Engineer: The target is a response regulator from unclassified Mesorhizobium; the sequence shown may be one domain of it.
Target: MIEDDLFIAMDVEYMVGECGCVPVGPVSNVEAGLSAVRQNDLDGAVLDVNLGDERVWPVADLLHEQGVPFILATGYSRVEVPERFKECQVLHKPLTEADLFAALDALGLARR
Starting nanobody: EVQLVESGGGLVQAGGSLRLSCVASGITGPFLVNAWYRQPPGNERDWVATINGRNINYADSVKGRFTVSRDNAKNTLYLQMNSLEPEDTATYYCWDFYNGIWGQGTLVTVSS

Computed backbone of the complex, before any changes:
């Protein structure tokens, strides 16, 4: 059985492991995120909209160019998501395992 | 222009079967992460199943009864629905991650 490699731009690696995925990351800034995406063959991603003082959008753009599906996570009630990502699933922090599993499941990524 | 067109819906008695099709045209990029959703009358759109490469994930409510497949040569996504229940009554939508688009839907009505 092939396990999915999941890029993590936030501190949820334990929950990702519980979903049957192999975490890549976490990373805490856009530059590190871009490097991780370029250096790995990723199946999906969980992105915090804010990576430190930066927005995640350059990382999201690179993932999209590679056809890699992703989930957005935010602590804000209102987030300006670029029009190009308006159909992406957005989860509100703090994340639960149930919400993360459901979101990954809907992208074809979660395993038993 | 990218379009998804669902077909195969109709009226069926409980216990019956239907096969839905979703034909994609004008696709840009990979046709690899696709899903079926459904919207019961008067309710929100619910996730049904996702195919992501060779991984297929199902909502618990349809697992064992519904089967997703995809014919990449035809850019067509299928949903085989068996053992239909009245609760499966909904408009069924096809979704493509890469292009961020939905089809216009096909109505399935399951009568008791």
């Amino acid at each position: 059985m092939i396990e999915d490699d999941l890029f993590i731009a936030m501190d949820v690696e334990y929950m990702v492991g519980e979903c049957g995925c192999v975490p890549v990351g976490p990373v805490s800034n856009v530059e590190a995120g871009l490097s991780a995406v370029r250096q790995n063959d990723l199946d999906g991603a969980v992105l915090d909209v804010n990576l430190g003082d930066e927005r995640v959008w350059p990382v999201a753009d690179l993932l999209h160019e590679q056809g890699v599906p992703f989930i957005l996570a935010t602590g804000y009630s209102r987030v300006e998501v670029p029009e190009r990502f308006k159909e992406c699933q957005v989860l509100h922090k703090p994340l639960t395992e149930a919400d993360l599993f459901a979101a990954l499941d809907a992208l074809g990524l979660a395993r038993r | 222009e990218v379009q998804l067109v669902e077909s195969g819906g109709g009226l069926v008695q409980a216990g019956g079967s239907l096969r839905l099709s979703c034909v994609a045209s004008g696709i840009t990029g990979p046709f690899l992460v696709n899903a079926w959703y459904r919207q019961p009358p008067g309710n929100e759109r619910d996730w049904v199943a996702t195919i992501n490469g060779r991984n297929i994930n199902y909502a618990d409510s349809v697992k064992g009864r519904f089967t997703v497949s995809r014919d990449n040569a035809k850019n067509t996504l299928y949903l085989q629905m068996n053992s239909l229940e009245p609760e499966d009554t909904a408009t069924y939508y096809c979704w493509d991650f890469y292009n961020g688009i939905w089809g216009q839907g096909t109505l399935v009505t399951v009568s008791s």
Residues are numbered sequentially along each chain. Every structure and outcome here is computed; none is measured in an assay.

Engineer: The starting nanobody is the first reference. What happens with Val33Ile + Arg54Met + Asn57Tyr?

Analyst: Val33, in CDR1, packs against the target's Pro69. In CDR2, Arg54 has no lasting contact, while the Asn57 side chain hydrogen-bonds to the backbone of the target's Asp105 and Ala110 and lies against Asp105 and Gly108. The three substitutions together give a large predicted loss, so the reference is unchanged. The model reaches no reliable placement for this design, which leaves no new contacts to read. Tyrosine is much bulkier than asparagine and may crowd position 57, but the three changes can't be separated.

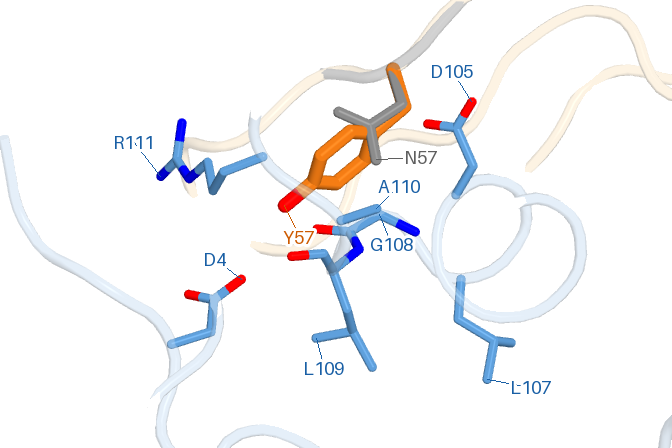
Asn57Tyr laid onto the earlier design's pose, near the target's Asp105, Gly108 and Ala110; the old side chain is gray, the new one orange and the target's residues blue. Each close-up shows one of several predicted models, with close polar atoms joined by dashes; only those that persist from model to model count as bonds in the text.

Engineer: From the same reference, what about Val33Ala + Asn52Tyr + Tyr58Phe?

Analyst: Val33 is the residue on the target's Pro69. Asn52, in CDR2, uses its side chain to hydrogen-bond to the backbone of the target's Leu107, and it also packs on Gly108. Tyr58 makes no steady contact. This design is predicted to weaken binding by a wide margin, and the reference stays. Its position on the target is too uncertain to interpret. Alanine offers less surface to Pro69 and tyrosine removes the Asn52 amide, so either could contribute; the result doesn't say which.

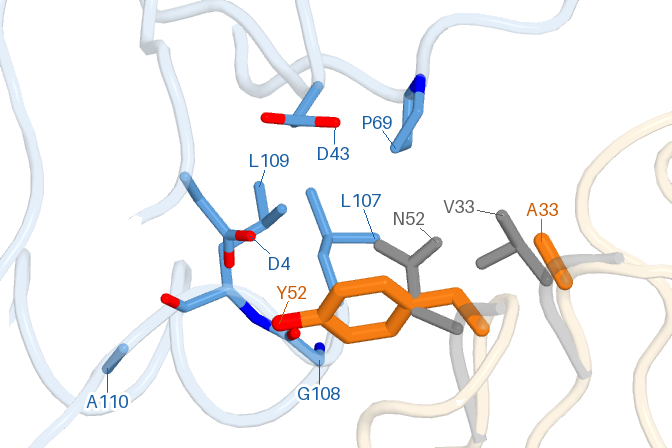
Val33Ala and Asn52Tyr laid onto the earlier design's pose, with the target's Asp43, Pro69, Leu107 and Gly108.

Engineer: Next is a single substitution in CDR2, Asn55Tyr. What does Asn55 do?

Analyst: Its side chain hydrogen-bonds to the target's Arg111, near the end of the target chain. Replacing it brings a large predicted loss, and the reference keeps its asparagine. No dependable pose comes out for the tyrosine version. Since this is the only change, the loss belongs to position 55. Tyrosine's extra bulk is a likely reason.

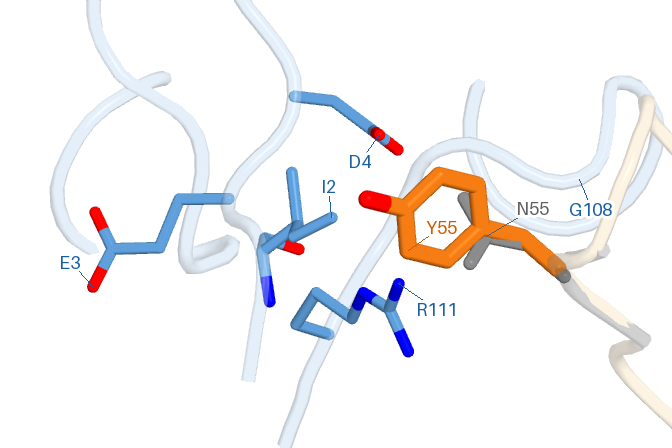
Asn55Tyr laid onto the earlier design's pose, beside the target's Ile2, Gly108 and Arg111.

Engineer: Moving to CDR3, how does Tyr98Ser fare?

Analyst: Tyr98 packs on the target's His64 and Gly67, and its backbone hydrogen-bonds to His64. With serine there, binding is predicted to weaken greatly; the reference is retained. The model can't place this design with confidence. The hydrogen bond comes from the binder's backbone, so serine doesn't remove the group that makes it. What serine does remove is the large aromatic surface, and that is the likelier problem.

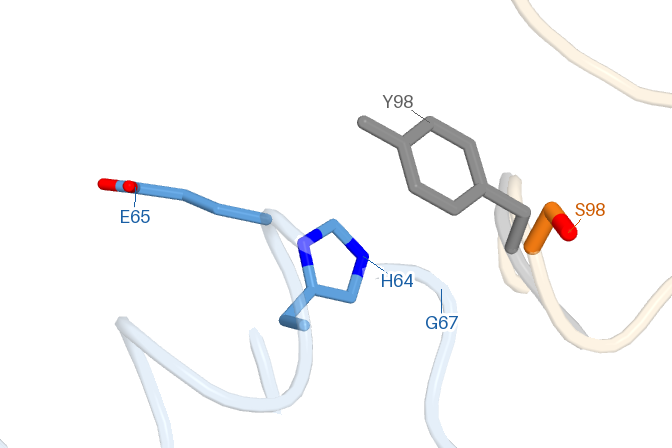
Tyr98Ser laid onto the earlier design's pose, with the target's His64, Glu65 and Gly67.

Engineer: And Tyr98Asn, again on its own?

Analyst: The starting contacts are the same: packing on the target's His64 and Gly67, plus the backbone hydrogen bond to His64. Asparagine is also predicted to cause a large loss, and the reference doesn't move. Once more the pose is unreliable. Asparagine is larger than serine but still polar, so a small polar side chain seems a poor substitute for tyrosine's packing surface.

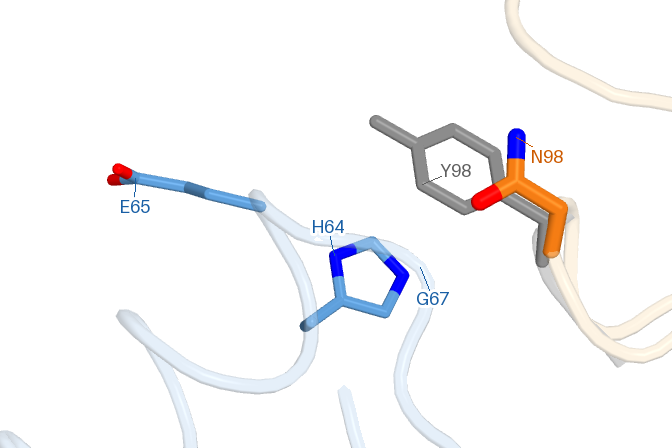
Tyr98Asn laid onto the earlier design's pose, with the target's His64, Glu65 and Gly67.

Engineer: What if position 98 becomes hydrophobic, within Arg54Lys + Phe97Tyr + Tyr98Ile?

Analyst: Arg54 has no steady contact to lose. Phe97 lies on the target's Val68, Pro69 and Phe70, and Tyr98 on His64 and Gly67. The combination is predicted to be far worse than the reference, which therefore remains. There is no trustworthy pose to compare. Phe97Tyr adds a polar hydroxyl to a side chain in a mostly hydrophobic patch, a possible cost, but this design can't assign blame to any one substitution, including Tyr98Ile.

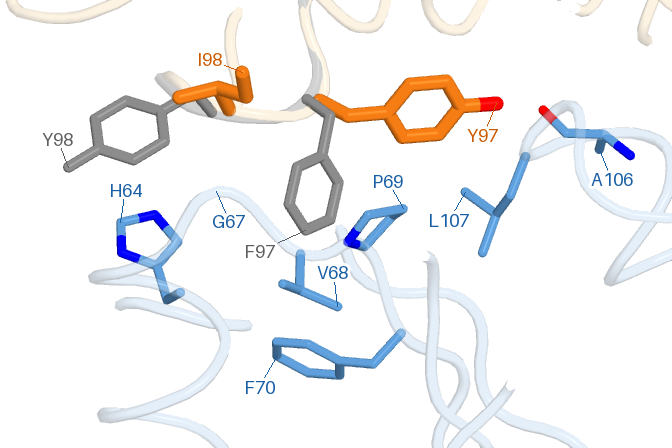
Phe97Tyr and Tyr98Ile laid onto the earlier design's pose, with the target's His64, Gly67, Pro69 and Phe70.

Engineer: Arg54 keeps appearing without a contact. Does Arg54Glu alone matter?

Analyst: In the reference, Arg54 indeed has no steady target contact. Even so, the single substitution produces a large predicted loss, and arginine stays. The glutamate design has no well-defined placement. The contacts don't explain this result. The substitution does reverse the charge, which may matter over a longer range than direct contact.

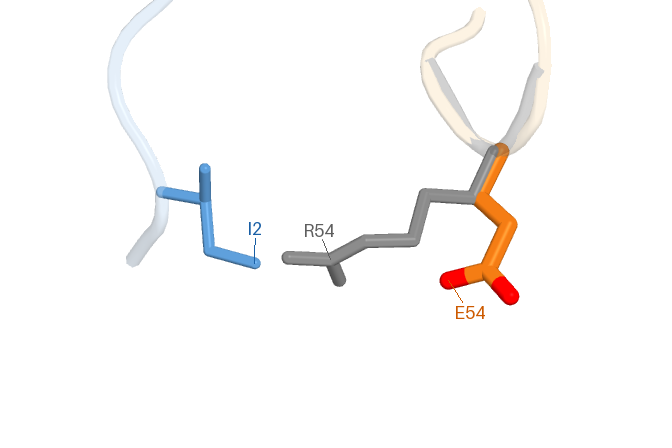
Arg54Glu laid onto the earlier design's pose, near the target's Ile2.

Engineer: Asn57Trp puts a large aromatic at position 57, this time without companions. What follows?

Analyst: Asn57 hydrogen-bonds through its side chain to the backbone of the target's Asp105 and Ala110, and packs on Asp105 and Gly108. Tryptophan there is predicted to weaken binding severely, so the reference holds. Nothing firm can be said about new contacts, because the pose is not confident. The simplest inference is that the side chain is too large for a place where asparagine fits closely.

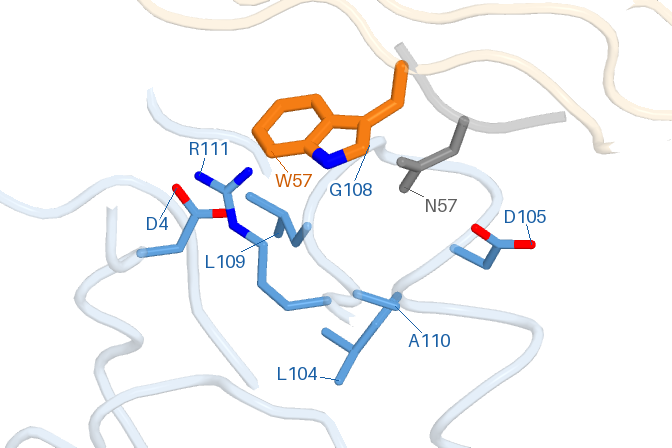
Asn57Trp with the target's Asp105, Gly108, Leu109 and Ala110.

Engineer: Back in CDR1, what does Leu32Asn do?

Analyst: Leu32 has no steady contact with the target. The substitution gives a predicted gain, so Leu32Asn is carried forward and the design containing it becomes the reference. Asn32 only grazes the target's Gly67, too slight a touch to account for the improvement. Asparagine is polar where leucine is greasy, which may suit an exposed spot better, but the contacts don't settle it.

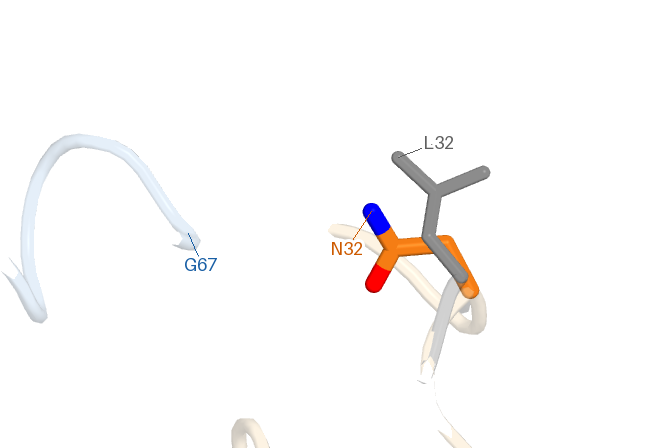
Leu32Asn beside the target's Gly67.

Engineer: With Asn32 in place, Val33Ile can be judged alone. What is the outcome?

Analyst: Val33 still packs on the target's Pro69. Isoleucine is predicted to bind much more weakly, and the reference keeps valine. The design has no confidently modelled interface. Isoleucine is just as hydrophobic but slightly larger, so the space beside Pro69 may be tight. This single substitution shows that Val33Ile is costly in this reference; it doesn't prove that it caused the loss in the earlier combination.

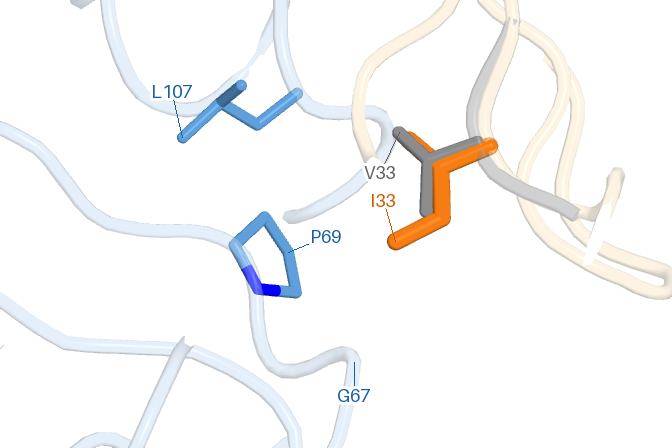
Val33Ile laid onto the earlier design's pose, with the target's Gly67, Pro69 and Leu107.

Engineer: Now Asn32Arg + Arg54Ser + Phe97Leu. What is at stake?

Analyst: Asn32 makes its faint contact with the target's Gly67. Arg54 now packs on the target's Ile2, and Phe97 covers Val68, Pro69 and Phe70. The prediction is a large loss; the reference survives intact. The model gives no settled pose. Leucine is hydrophobic but lacks phenylalanine's aromatic ring, and serine is far shorter than arginine. Either could reduce packing, though the combination hides their separate effects.

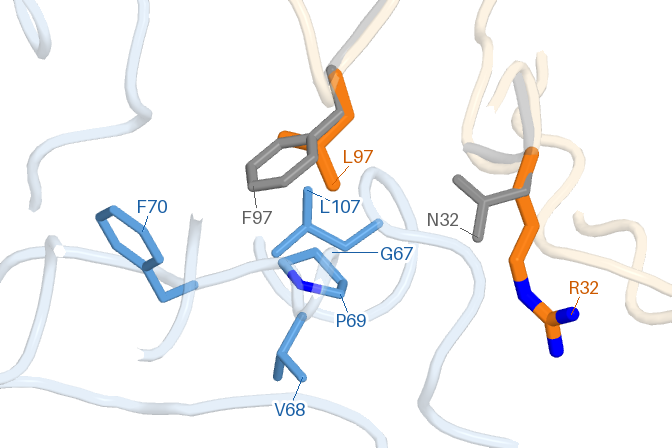
Asn32Arg and Phe97Leu laid onto the earlier design's pose, with the target's Gly67, Val68, Pro69 and Phe70.

Engineer: What about Asn34Met + Asn52Arg + Gly100Leu, spread across all three CDRs?

Analyst: Asn34 has no steady target contact. Asn52 hydrogen-bonds by its side chain to the backbone of the target's Leu107 and packs on Gly108, while Gly100 has only a passing contact with Glu87. Together the substitutions are predicted to strengthen binding, and all three join Asn32 in the new reference.

Arg52 keeps the bond to the Leu107 backbone, adds one to the backbone of the target's Asp43, and forms a salt bridge with Asp43. Leu100 packs on the target's His64, Phe85 and Cys88. Met34 still touches nothing steadily. Some contacts disappear, including that of Val33 with Pro69. The new charge pairing and hydrophobic packing plausibly outweigh those losses, but this design alone doesn't divide the credit.

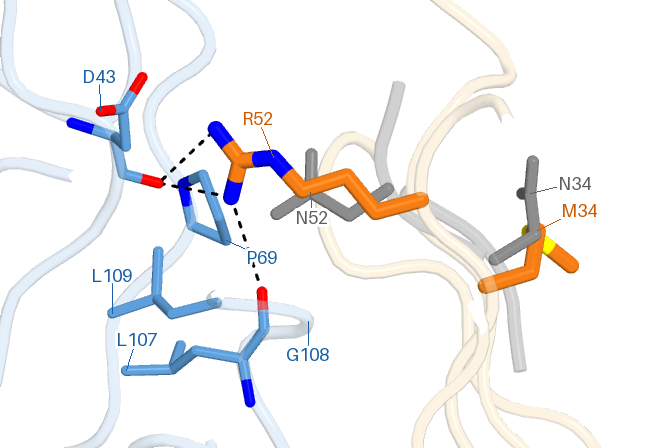
Asn34Met and Asn52Arg with the target's Asp43, Pro69, Leu107 and Gly108.

Engineer: Tyr98Ile returns, now as the only substitution on this reference. Does it behave differently?

Analyst: Here Tyr98 packs only on the target's Gly67. The substitution brings a large predicted gain, so Ile98 is carried forward in the new reference. Ile98 keeps the Gly67 contact, and its backbone hydrogen-bonds to the target's His64. Elsewhere, the binder's Phe97 reaches Ile71, Asn55 packs on Ala110 and Trp102 hydrogen-bonds to Glu87, while Arg52 loses its bond to the Leu107 backbone.

A compact hydrophobic side chain seems to suit this spot. The earlier combination with Ile98 fared badly, but it had two other substitutions and a different background, so the contrast has no single explanation.

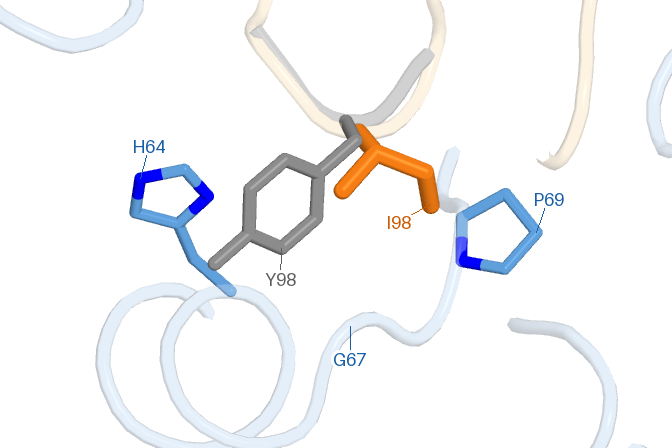
Tyr98Ile with the target's His64, Gly67 and Pro69.

Engineer: Leu100 arrived in a group. What does Leu100Asn reveal?

Analyst: Leu100 packs on the target's His64, Phe85 and Cys88. Changing it to asparagine is predicted to weaken binding by a large amount, and the reference keeps leucine. No confident pose remains to inspect. Asparagine is polar and offers less hydrophobic surface, a poor match for a patch that includes Phe85. This tests Leu100 by itself and supports its importance in the current reference.

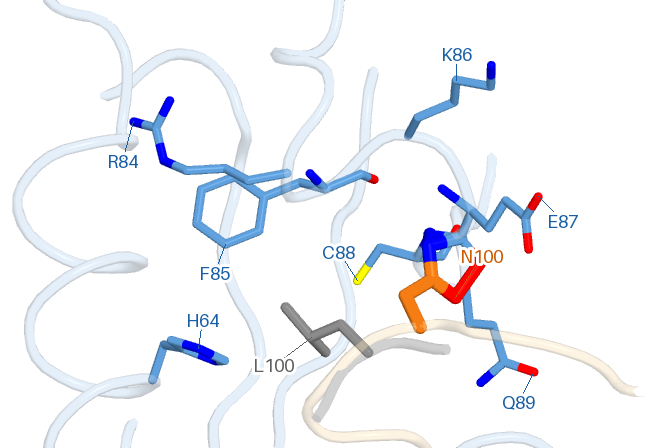
Leu100Asn with the target's His64, Phe85, Glu87 and Cys88.

Engineer: And Asn55Tyr + Phe97Thr + Leu100Val?

Analyst: Asn55 now hydrogen-bonds through its side chain to the backbone of the target's Gly108 and packs on Ala110. Phe97 packs on Pro69, Ile71, Ala106 and Leu107; Leu100 sits on His64, Phe85 and Cys88. A large predicted loss follows, leaving the reference as it was. The placement is too uncertain for new contacts to be listed. Threonine gives up most of phenylalanine's hydrophobic surface, a likely contributor, but all three positions change at once.

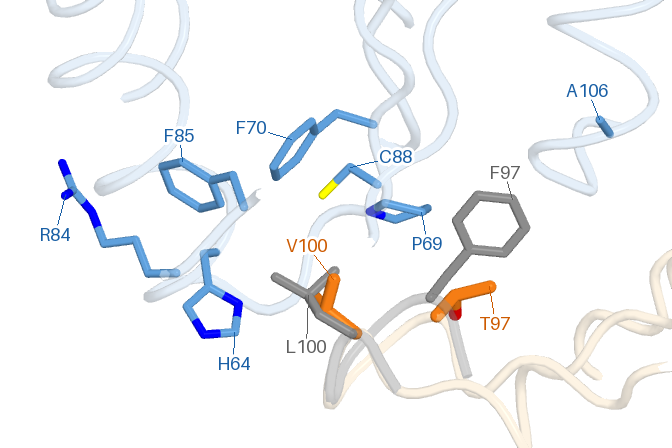
Phe97Thr and Leu100Val laid onto the earlier design's pose, with the target's His64, Pro69, Phe85 and Ala106.

Engineer: Arg52Tyr isolates the other new contact residue. What changes?

Analyst: Arg52 hydrogen-bonds by its side chain to the Asp43 backbone, forms a salt bridge with Asp43, and packs on Asp43 and Gly108, all on the target. Tyrosine is predicted to be far worse, so arginine stays in the reference.

This time the interface can be read. Tyr52 keeps the bond to the Asp43 backbone and packs on Asp43, Pro69, Gly108 and Leu109. It therefore touches more residues, yet the salt bridge is gone. Asn55 also loses its contacts with Gly108 and Ala110, and Asn57 its packing on Asp105. Losing the positive charge opposite Asp43 is a plausible main cost.

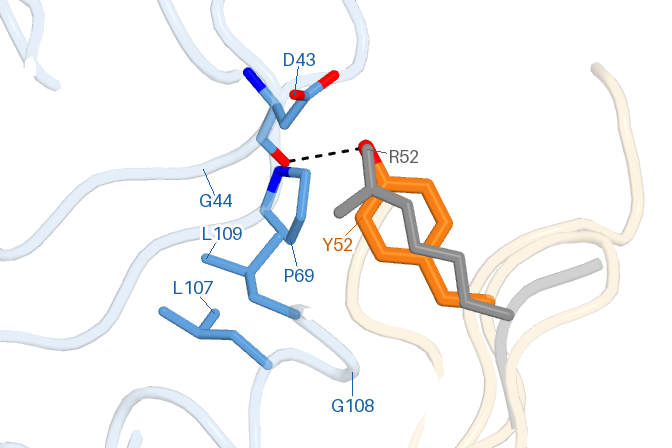
Arg52Tyr with the target's Asp43, Pro69, Gly108 and Leu109.

Engineer: What if the charge is kept, in Arg52Lys + Asn55Glu + Ile98Val?

Analyst: The old residues are Arg52 with its Asp43 salt bridge, Asn55 bonded to the Gly108 backbone and packed on Ala110, and Ile98 on Gly67 with its backbone bond to His64. The combination shows a predicted loss, plain but not among the largest, and the reference is unchanged.

Lys52 preserves the salt bridge and the bond to the Asp43 backbone. Val98 retains both of Ile98's contacts. Glu55 still packs on Ala110 but loses the hydrogen bond to Gly108, and Phe97 no longer reaches Ile71. The lost bond at position 55 may contribute, though the design doesn't isolate it.

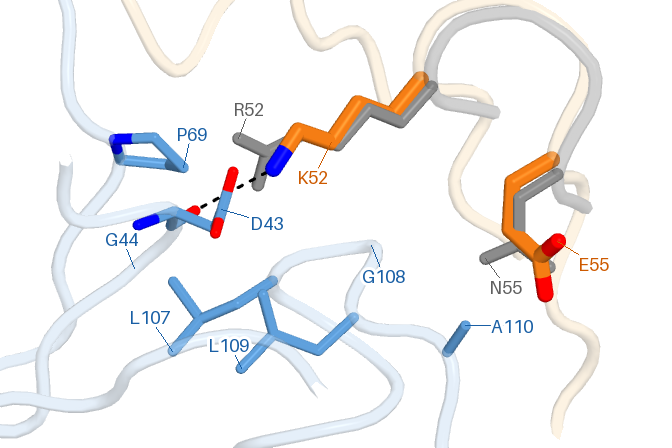
Arg52Lys and Asn55Glu with the target's Asp43, Gly108 and Ala110.

Engineer: Does Asn57Trp fare differently on this improved background?

Analyst: Asn57 hydrogen-bonds by its side chain to the backbone of the target's Asp105 and Leu109, and packs on Asp105. Tryptophan again brings a large predicted loss, and the reference keeps asparagine.

Trp57 retains the bond to the Asp105 backbone and packs on Leu107 and Gly108, and the binder's Tyr37 gains a hydrogen bond to Gln89. Against that, Thr50 loses its packing on Ala106 and Gly108, and Arg52 loses its salt bridge with Asp43. The bulky ring system probably gains its own contacts at its neighbors' expense.

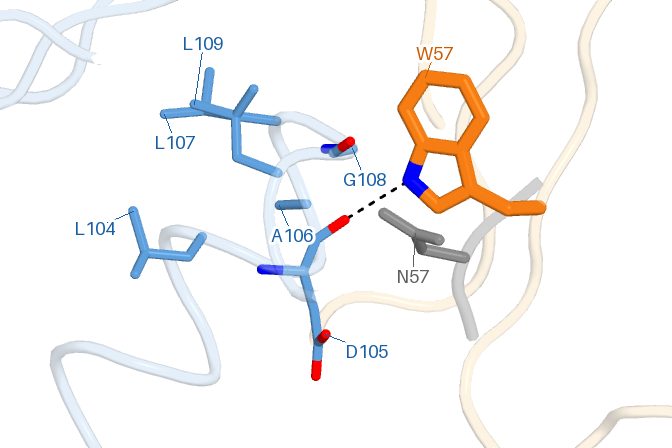
Asn57Trp with the target's Asp105, Ala106, Leu107 and Gly108.

Engineer: One more substitution at position 98: Ile98Ser. How does it compare?

Analyst: Ile98 packs on the target's Gly67, with its backbone bonded to His64. Serine is predicted to weaken binding strongly, and the reference keeps isoleucine. The model doesn't settle on a pose. Serine is small and polar, so it can't supply isoleucine's hydrophobic surface, in line with the result when serine replaced tyrosine here.

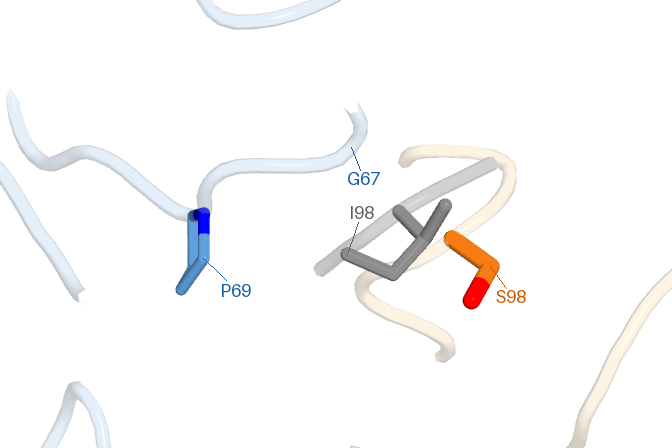
Ile98Ser laid onto the earlier design's pose, with the target's Gly67 and Pro69.

Engineer: Which design stands at the end?

Analyst: The best is the reference carrying Leu32Asn + Asn34Met + Asn52Arg + Tyr98Ile + Gly100Leu, with a large predicted gain over the starting nanobody and a confidently modelled interface.
Final nanobody: EVQLVESGGGLVQAGGSLRLSCVASGITGPFNVMAWYRQPPGNERDWVATIRGRNINYADSVKGRFTVSRDNAKNTLYLQMNSLEPEDTATYYCWDFINLIWGQGTLVTVSS

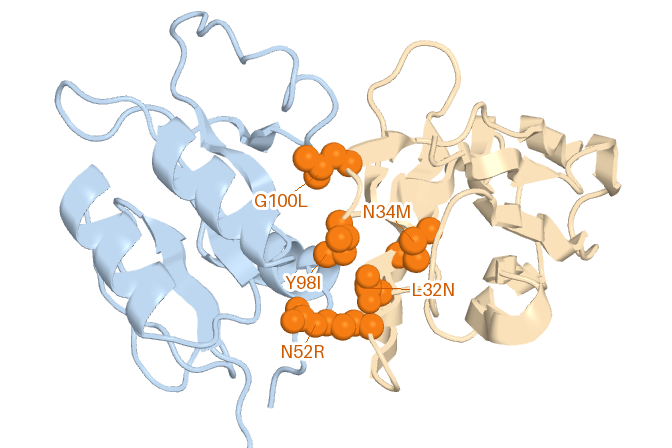
The whole final complex, with the target in pale blue, the binder in pale orange and the side chains that differ from the start as orange spheres.

Engineer: So what does this target want from a binder?

Analyst: The predictions favor hydrophobic CDR3 side chains at three positions. Phe97 covers the target's Pro69, Ile71, Ala106 and Leu107; its replacements all appear in losing combinations, so its own importance is likely rather than isolated. Ile98 suits the spot by Gly67, where serine and asparagine fail as single substitutions. Leu100 fits against His64, Phe85 and Cys88, and asparagine there is costly.

In CDR2, position 52 favors a positive charge facing the target's Asp43. Arginine is the best supported; lysine keeps the salt bridge but is seen only in a losing combination. Positions 55 and 57 favor asparagine, whose side chain bonds to the target's backbone. Tyrosine at 55 and tryptophan at 57 are each predicted to be harmful alone.

Val33 should stay in CDR1, since even isoleucine is predicted to cost a great deal. Asn32 helps for reasons the contacts don't show, and Met34 has no demonstrated benefit of its own. Arg54 is best left alone too: reversing its charge is predicted to hurt despite its lack of steady contact at the start.

Trp47, Thr50, Trp95 and Trp102 also touch the target in the final model, but no substitution tests them. Overall, the predictions favor a hydrophobic CDR3, a positive charge at 52 and compact amides at 55 and 57, and they advise against small polar residues at 98 or bulky aromatics at 55 and 57.